Designing a nanobody against an Hpt domain from Kordiimonadales

An exposed aspartate, beside a short loop between two helices, is the most distinctive feature of this site. It offers negative charge and hydrogen bonds at the edge of a surface that is otherwise largely greasy. The target is an Hpt domain-containing protein from Kordiimonadales; Hpt domains typically carry a histidine that relays phosphate in bacterial signaling. The binder is a nanobody of 117 residues. Structures and outcomes alike are computed, not measured: every statement about binding is a prediction drawn from a modeled interface.

Target sequence: MMTDVPTFDPDPFERIKADVGEETARVLMASFRAEVEDALEALFAHHDGGNWALLDVESHALKSTARTFGALALGEAAERVEKEAEAGGVSEEAMAMLRETIIATLEATT
Starting nanobody: QVQLVESGGGLVQPGGSLRLSCAASRSISSKYVVGWYRQAPGKERESVASHLPGVPAHYADSVKGRFTISRDNAKNTVYLQMNSLKPEDTAVYYCTTLRVGTLPRSWGQGTQVTVSS

Predicted complex (target, then binder):
């Protein structure tokens, strides 16, 4: 598995904060955390229903958002789900890694 | 995807004013952070101003009191009013947007501002 990236690289978000100010950055982080929390429920529901097209679209979005905020491990886990969905089926292992990484990401951004 | 087109740049004397415009291809709502960056020759791109509705606008120290960011949602347009212009304000100015909860940023192609006697 692709698990040798750090959970969180602080540099991307520190750059955002420098550009937009601390108050705006706080709003952006809260929104990021809400999106990550929603993904935990939504992506698993798509997986249970075999909705690979929805998994593809939403894991792609999660990958992009995660990498922009510096959540590198989440970006990798989301990318794996995206690629497996494009190939026609997402493994239980990819979903388990995604869950673990979402939880770690939320803990790291508290 | 939001497409952005900047306009309003030009040549202006020190002490003069310009208003830059940035037309967005779709509605920019309260979910968008809008901003202006600039890049002078040989320098890194730097943030000039940014705004998220409900939060006070943020400005670089070098432009505070002289520049004002605003938006007109009916026209999907972001503005940068630049007053008391100085030669060190000479740069290409870029508009950018960042949607709250989704990334990445969108960038325009830039508009040249030259402040010279």
């Amino acid at each position: 598995m692709m698990t040798d990236v750090p959970t969180f690289d602080p540099d991307p978000f520190e750059r955002i904060k420098a550009d937009v100010g601390e108050e705006t950055a706080r709003v952006l982080m809260a929104s990021f955390r809400a999106e990550v929390e929603d993904a935990l429920e939504a992506l698993f529901a798509h997986h249970d229903g075999g909705n690979w097209a929805l998994l593809d679209v939403e894991s792609h979005a999660l990958k992009s958002t995660a990498r922009t905020f510096g959540a590198l491990a989440l970006g990798e886990a989301a990318e794996r789900v995206e690629k497996e969905a494009e190939a026609g089926g997402v493994s239980e292992e990819a979903m388990a890694m995604l869950r673990e990484t979402i939880i770690a990401t939320l803990e790291a951004t508290t | 995807q939001v497409q952005l087109v900047e306009s309003g740049g030009g040549l202006v004397q020190p002490g003069g004013s310009l208003r830059l415009s940035c037309a967005a291809s779709r509605s920019i709502s309260s979910k968008y952070v809008v901003g202006w960056y600039r890049q002078a020759p040989g320098k890194e791109r730097e943030s000039v101003a940014s705004h998220l509705p409900g939060v006070p606008a943020h400005y670089a120290d070098s432009v505070k009191g002289r520049f004002t960011i605003s938006r007109d949602n009916a026209k999907n347009t972001v503005y940068l009013q630049m007053n008391s212009l100085k030669p060190e304000d000479t740069a290409v100015y870029y508009c950018t947007t960042l949607r709250v909860g989704t990334l990445p940023r969108s960038w325009g192609q830039g508009t040249q501002v030259t402040v010279s006697s």

Numbering runs sequentially along each chain. The aspartate is the target's D19. In the starting design, the binder's framework residues Y37 and S47 hydrogen-bond to it, S47 through its backbone, and R105 in CDR3 forms a salt bridge with it. Nearby, the binder's S50 and H58 (CDR2) pack on the target's V20. V33 (CDR1) and L52 (CDR2) meet T24, with V33 also reaching L28 and L52 reaching V27. V55 (CDR2) lies on E23 and T24, while V100 and L103 (CDR3) contact L28 and T68 respectively. This design is the first baseline.

The first trial makes two CDR2 substitutions, S50->L/H58->W. In the baseline S50 packs on the target's V20, and H58 on V20 and G21. The pair is a poorer predicted binder, so the baseline stands. The model finds no dependable placement for the variant, so its new contacts cannot be read. Two larger, greasier side chains may crowd this small patch, though the trial cannot separate them.

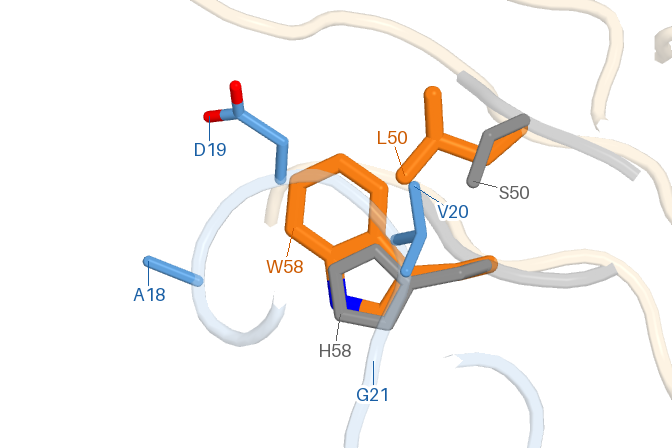
S50->L and H58->W near the target's A18, D19, V20 and G21, with old side chains in gray, new ones in orange and target residues in blue. Each close-up shows one of several predicted models, with close polar atoms joined by dashes; the discussion ignores those that don't recur across predictions.

The second trial combines V33->I/L52->F/G101->M. The binder's V33 packs on T24 and L28, L52 on T24 and V27, and G101, in CDR3, only grazes E35 and T65. The result is a predicted loss, and the baseline is kept. Again no reliable pose emerges. All three new side chains are bulkier than the old, so crowding is a plausible reason, but which one matters is unknown.

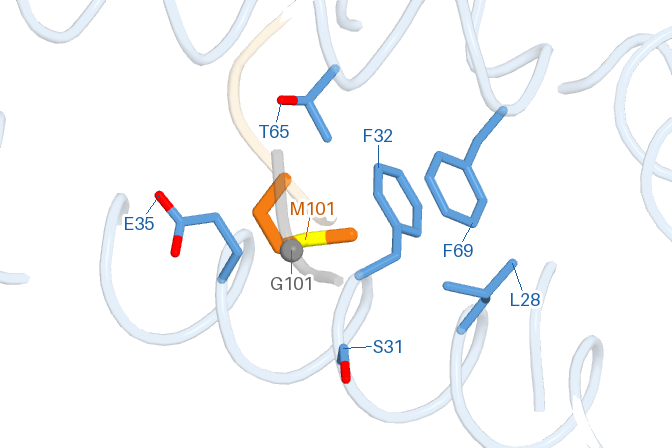
G101->M near the target's L28, S31, F32, E35, T65 and F69.

In the third trial the substitutions are S29->D/P53->E/V55->G. Neither S29 in CDR1 nor P53 in CDR2 holds a steady target contact; V55 packs on the target's E23 and T24. Predicted affinity rises, and all three changes enter the baseline. D29 and E53 still make no steady contact, G55 keeps only a light touch on E23, and the neighboring P56 now packs on E23. The contacts do not explain the gain, and no single change can claim it.

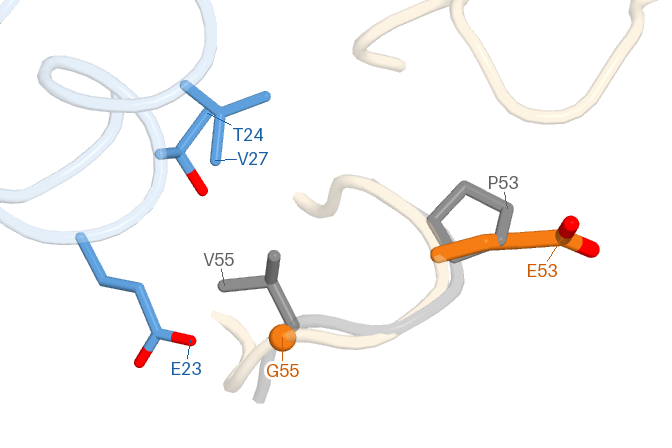
V55->G and P53->E near the target's E23, T24 and V27.

The fourth trial makes two CDR3 substitutions, G101->K/R105->Q. G101 lightly touches the target's T65, and R105 has only a slight contact with D19 in the present baseline. The predicted effect is strongly negative, and neither change is kept. The variant has no trustworthy pose. A lysine near the acidic E35 might look favorable by charge, so opposite charge alone evidently does not secure a good prediction here.

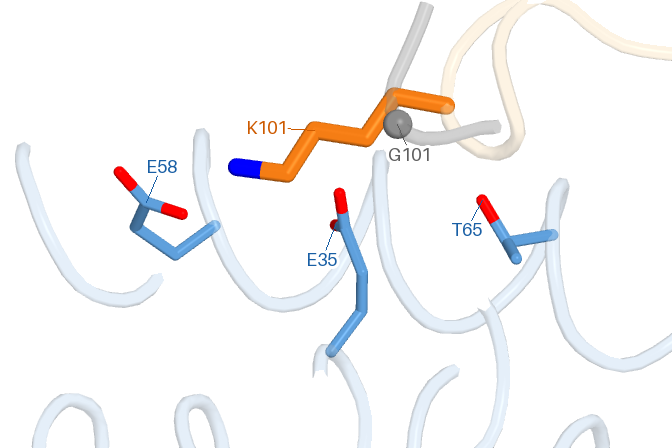
G101->K near the target's E35, E58 and T65.

The fifth trial returns to position 101 with G101->Q/P104->R, both in CDR3. G101 still grazes the target's T65, and P104 grazes S64. This is a better predicted binder, and both substitutions join the baseline. Q101 now lightly touches S31, E35 and T65, while R104 has no steady contact. The binder's L103 gains L28 and F69, although V33 loses L28 and V100 loses S31 and F32. A polar glutamine plausibly suits its partly polar surroundings, but the pair is not separated.

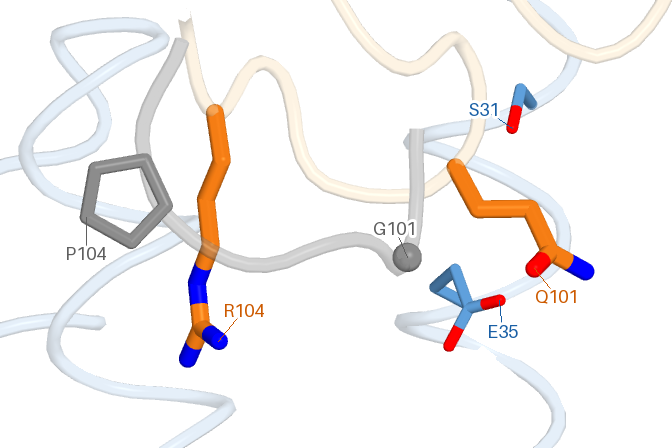
G101->Q and P104->R near the target's S31 and E35.

In the sixth trial, L103->F/R105->L alters CDR3 again. L103 packs on the target's L28, T68 and F69; R105 now has no steady contact. The pair is a poorer predicted binder, and the baseline is unchanged. The pose shifts: F103 spreads over P12, F13, I16, L28, T68 and F69, and L105 packs on V20. Meanwhile the binder's Y37 loses its hydrogen bond to D19 and bonds to the backbone of V20 instead. The added greasy contact probably does not repay the lost polar contact with D19.

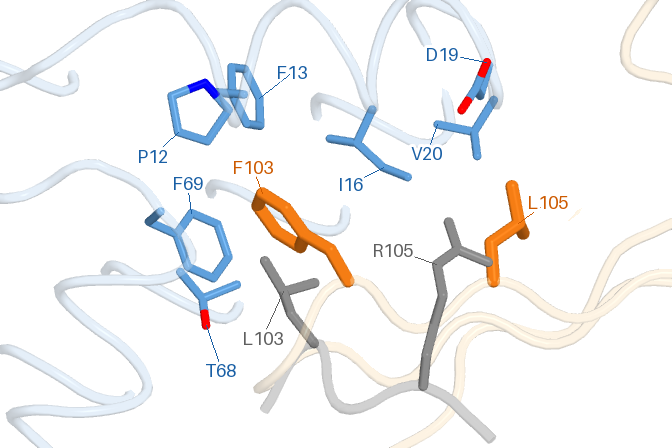
L103->F and R105->L near the target's P12, F13, I16, D19, V20, T68 and F69.

The seventh trial pairs V33->A in CDR1 with V100->F in CDR3. V33 packs on the target's T24; V100 packs on L28, and its backbone hydrogen-bonds to S31. Predicted affinity falls sharply, so both valines remain. No settled pose is available to show new contacts. One side chain shrinks while the other grows, and either change in size could disturb the fit.

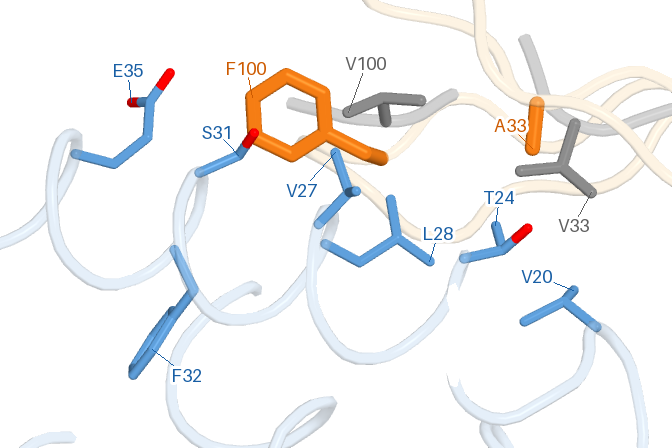
V100->F and V33->A near the target's V20, T24, V27, L28, S31, F32 and E35.

The eighth trial tests the same two positions with V33->R/V100->I. The old contacts are as before: V33 on the target's T24, V100 on L28 with its backbone bonded to S31. The result is a large predicted loss, and the baseline stays put. The model offers no firm pose. Arginine is much larger than valine and charged, which may suit the V33 position poorly, but the isoleucine's share remains unknown.

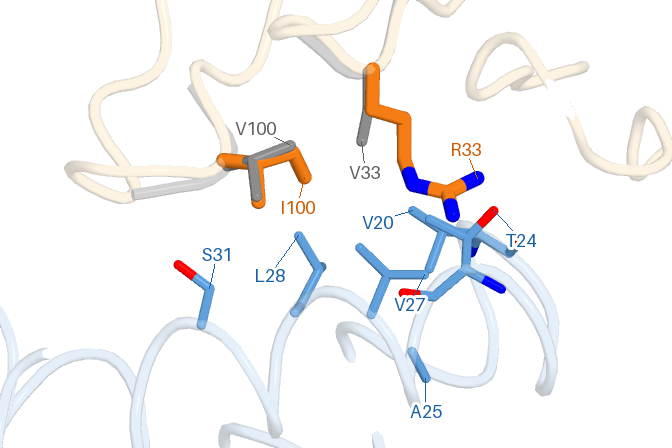
V33->R and V100->I near the target's V20, T24, A25, V27, L28 and S31.

The ninth trial goes back to CDR2 with S50->H/H58->K. S50 hydrogen-bonds to the backbone of the target's D19 and packs on V20. H58 hydrogen-bonds to the backbone of A18 and packs on V20 and G21. The predicted binding is essentially level, and the baseline is retained. H50 keeps the bond to D19 and adds packing there; K58 keeps its packing but loses the bond to A18. These small changes may offset each other.

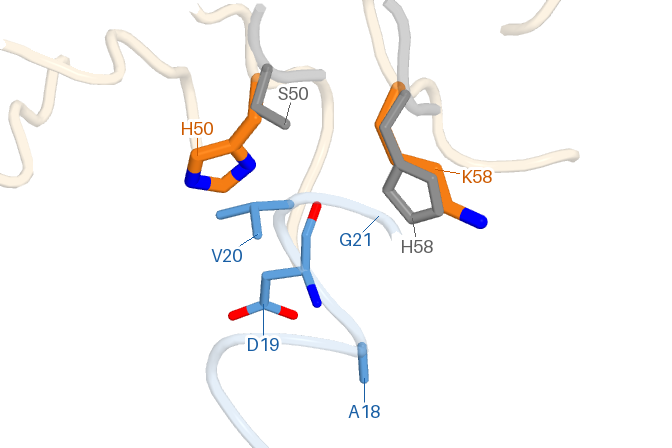
H58->K and S50->H near the target's A18, D19, V20 and G21.

The tenth trial is a single CDR3 substitution, T102->S, at a residue that only brushes the target's T65. It leaves the prediction about where it was, and T102 is kept. S102 makes the same faint contact. Serine retains threonine's hydroxyl and drops only a methyl group, so a small effect is unsurprising.

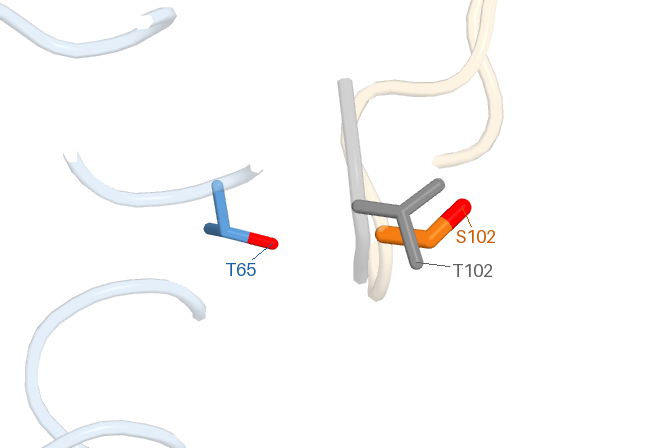
T102->S near the target's T65.

The eleventh trial combines G55->V in CDR2 with R99->N in CDR3; neither old residue has a steady target contact. The predicted effect is positive, and both changes are carried forward, which restores the valine of the starting design at 55. V55 packs on the target's E23, while N99 stays out of contact. Elsewhere in the binder, L98 gains L28, V100 gains V27 and L103 gains F32, whereas P56 loses E23 and L103 loses L28 and T68. The valine's added greasy surface may help, but N99 changed with it.

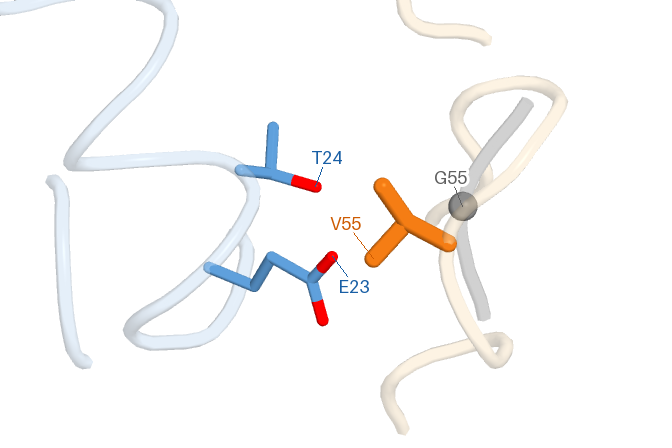
G55->V near the target's E23 and T24.

The twelfth trial makes three substitutions, V55->Y/H58->L/L103->F. V55 packs on the target's E23; H58 bonds to the backbone of A18 and packs on V20 and G21; L103 packs on S31, F32 and F69. The combination is a far poorer predicted binder, and none of it is kept. Y55 adds V27, and F103 adds L28 and T65, but L58 retains only V20. The binder's S47 also loses its bond to the D19 backbone, S50 loses V20 and V100 loses V27. The lost polar contacts probably outweigh the added aromatic ones.

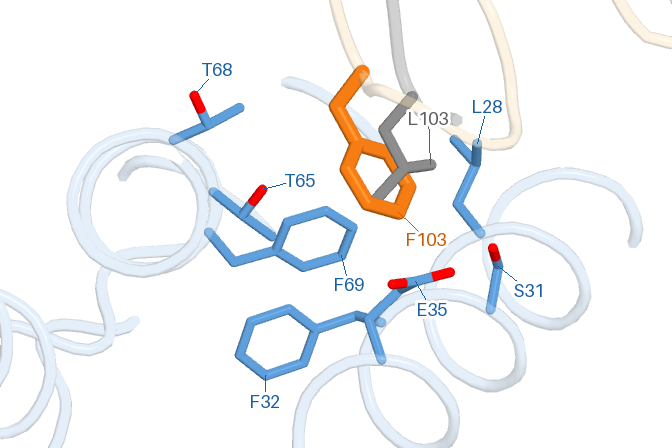
L103->F near the target's L28, S31, F32, E35, T65, T68 and F69.

The thirteenth trial isolates one CDR2 position with L52->W. L52 packs on the target's T24 and V27. The outcome is a steep predicted loss, and leucine stays. No clear pose is found, so replacement contacts are unknown. Here the effect belongs to a single substitution, and tryptophan's much greater bulk is the likely reason.

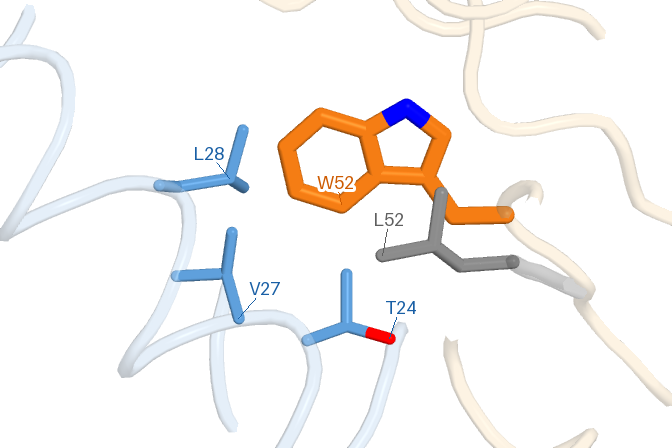
L52->W near the target's T24, V27 and L28.

The fourteenth trial is L52->I/P56->L/V100->I. L52 packs on the target's T24 and V27, P56 grazes E23, and V100 packs on V27 and L28 with a backbone bond to S31. Predicted affinity falls, and the baseline remains. I52 keeps T24 but loses V27, L56 loses its faint contact, and I100 preserves everything V100 had. The lost greasy contact with V27 may contribute, though three changes came together.

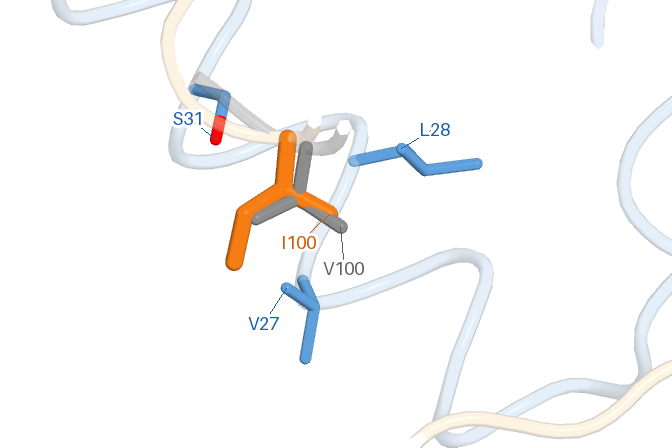
V100->I near the target's V27, L28 and S31.

The fifteenth trial is S50->I/V55->R, both in CDR2. S50 bonds to the backbone of the target's D19 and packs on V20; V55 packs on E23. The predicted effect is severely negative, and the baseline holds. The pose is too uncertain to read. Isoleucine's side chain cannot hydrogen-bond as serine's does, a likely cost, while arginine's possible attraction to the acidic E23 does not rescue the pair.

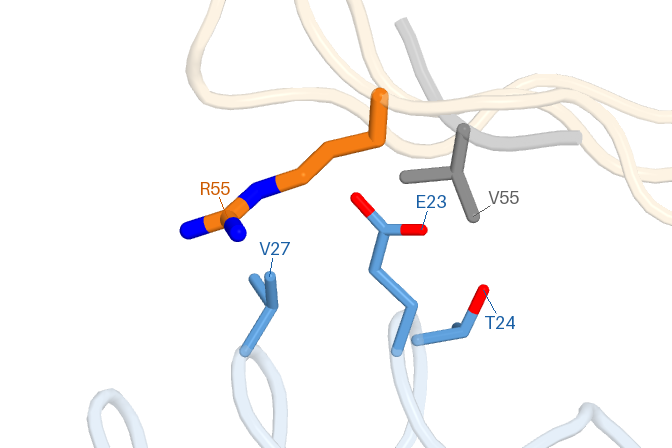
V55->R near the target's E23, T24 and V27.

The sixteenth trial repeats T102->S on the present baseline, where T102 has no steady target contact. Predicted binding is again nearly unchanged, and threonine stays. S102 only brushes the target's E35. The similarity of the two side chains fits this second neutral result.

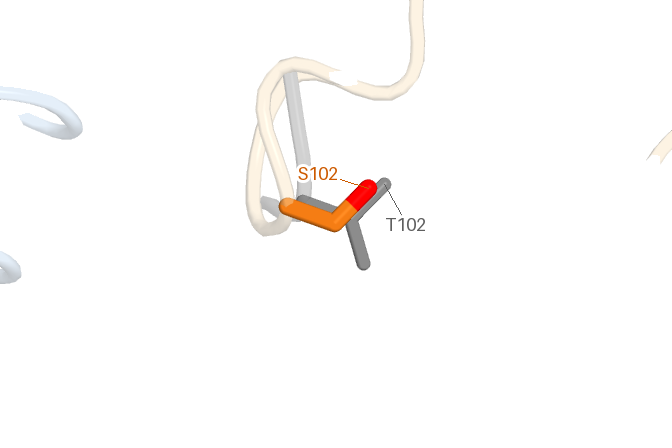
T102->S in CDR3, with no target residue close enough to be drawn.

The seventeenth trial is R105->M alone. The starting salt bridge to the target's D19 is long gone, and R105 has no steady contact in this baseline. The substitution gives a better predicted binder, and M105 is carried forward. It makes no steady contact either, so the interface contacts do not explain the gain.

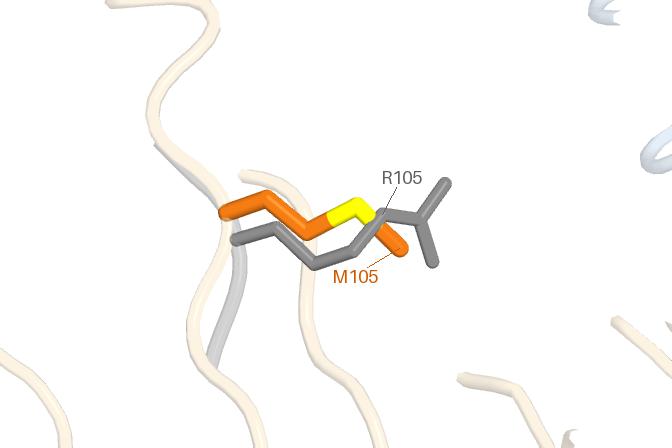
R105->M in CDR3, with no target residue close enough to be drawn.

The eighteenth trial is V55->Y/V100->H/L103->I. V55 packs on the target's E23; V100 packs on V27 and L28, with its backbone bonded to S31; L103 packs on L28, S31, F32 and F69. The trio is a much poorer predicted binder, and the baseline survives. Y55 adds V27 and the binder's P56 gains E23, but H100 keeps only V27, and I103 touches just T65 and F69. Lost greasy contact around L28 and F32 is a likely contributor.

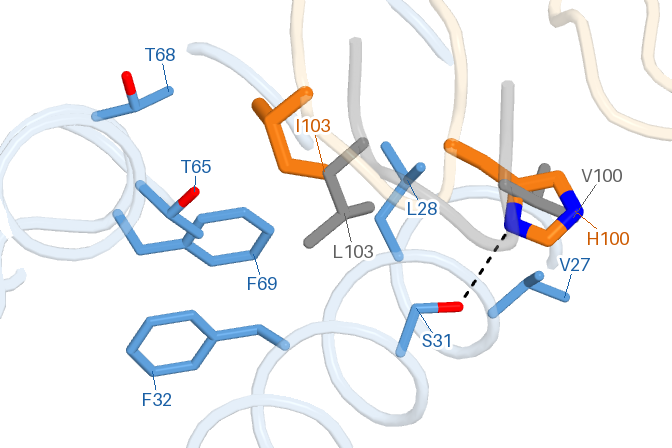
L103->I and V100->H near the target's V27, L28, S31, F32, T65, T68 and F69.

The overall best is therefore the baseline set by R105->M. It differs from the start by S29->D, P53->E, R99->N, G101->Q, P104->R and R105->M, and it is a far better predicted binder.

Final nanobody: QVQLVESGGGLVQPGGSLRLSCAASRSIDSKYVVGWYRQAPGKERESVASHLEGVPAHYADSVKGRFTISRDNAKNTVYLQMNSLKPEDTAVYYCTTLNVQTLRMSWGQGTQVTVSS

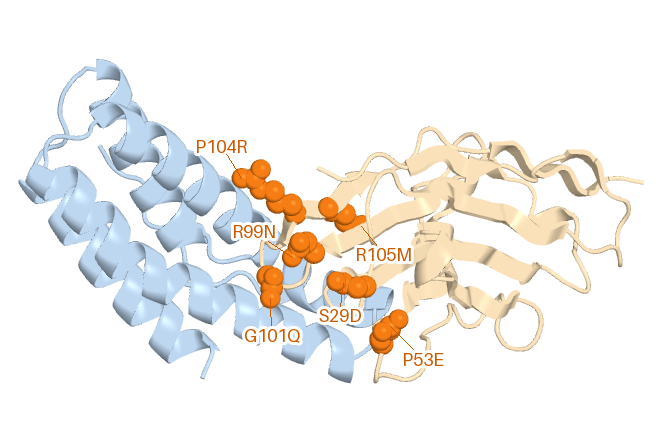
The whole final complex, with the target in pale blue, the binder in pale orange and the side chains that differ from the start as orange spheres.

The predictions favor a binder that holds D19 with polar groups and covers the neighboring helices with well-fitted greasy ones. At the D19 edge, the binder's Y37 and S47 supply hydrogen bonds, and position 50 wants a small or polar side chain: serine serves, histidine is tolerated alongside K58, and the pairs containing leucine or isoleucine do worse. Position 58 favors a polar residue that can sit on V20 and G21; histidine or lysine suits it better than tryptophan or leucine, as far as combined changes can show.

Over T24, V27 and L28, the predictions favor valine at 33, leucine at 52 and valine at 100. Tryptophan at 52 is clearly disfavored on its own; the evidence against other replacements comes from combinations. Leucine at 103 suits the greasy surface around L28, F32 and F69, and neither phenylalanine nor isoleucine improves on it in the sets tried. Valine at 55 is a reasonable partner for E23, while tyrosine and arginine appear only in much poorer combinations.

At the rim, glutamine at 101 is favored with R104, threonine and serine are interchangeable at 102, and methionine at 105 helps for reasons the contacts do not reveal. The main things to avoid are oversized side chains in the snug central positions and extra greasy contact bought by giving up the polar hold on D19.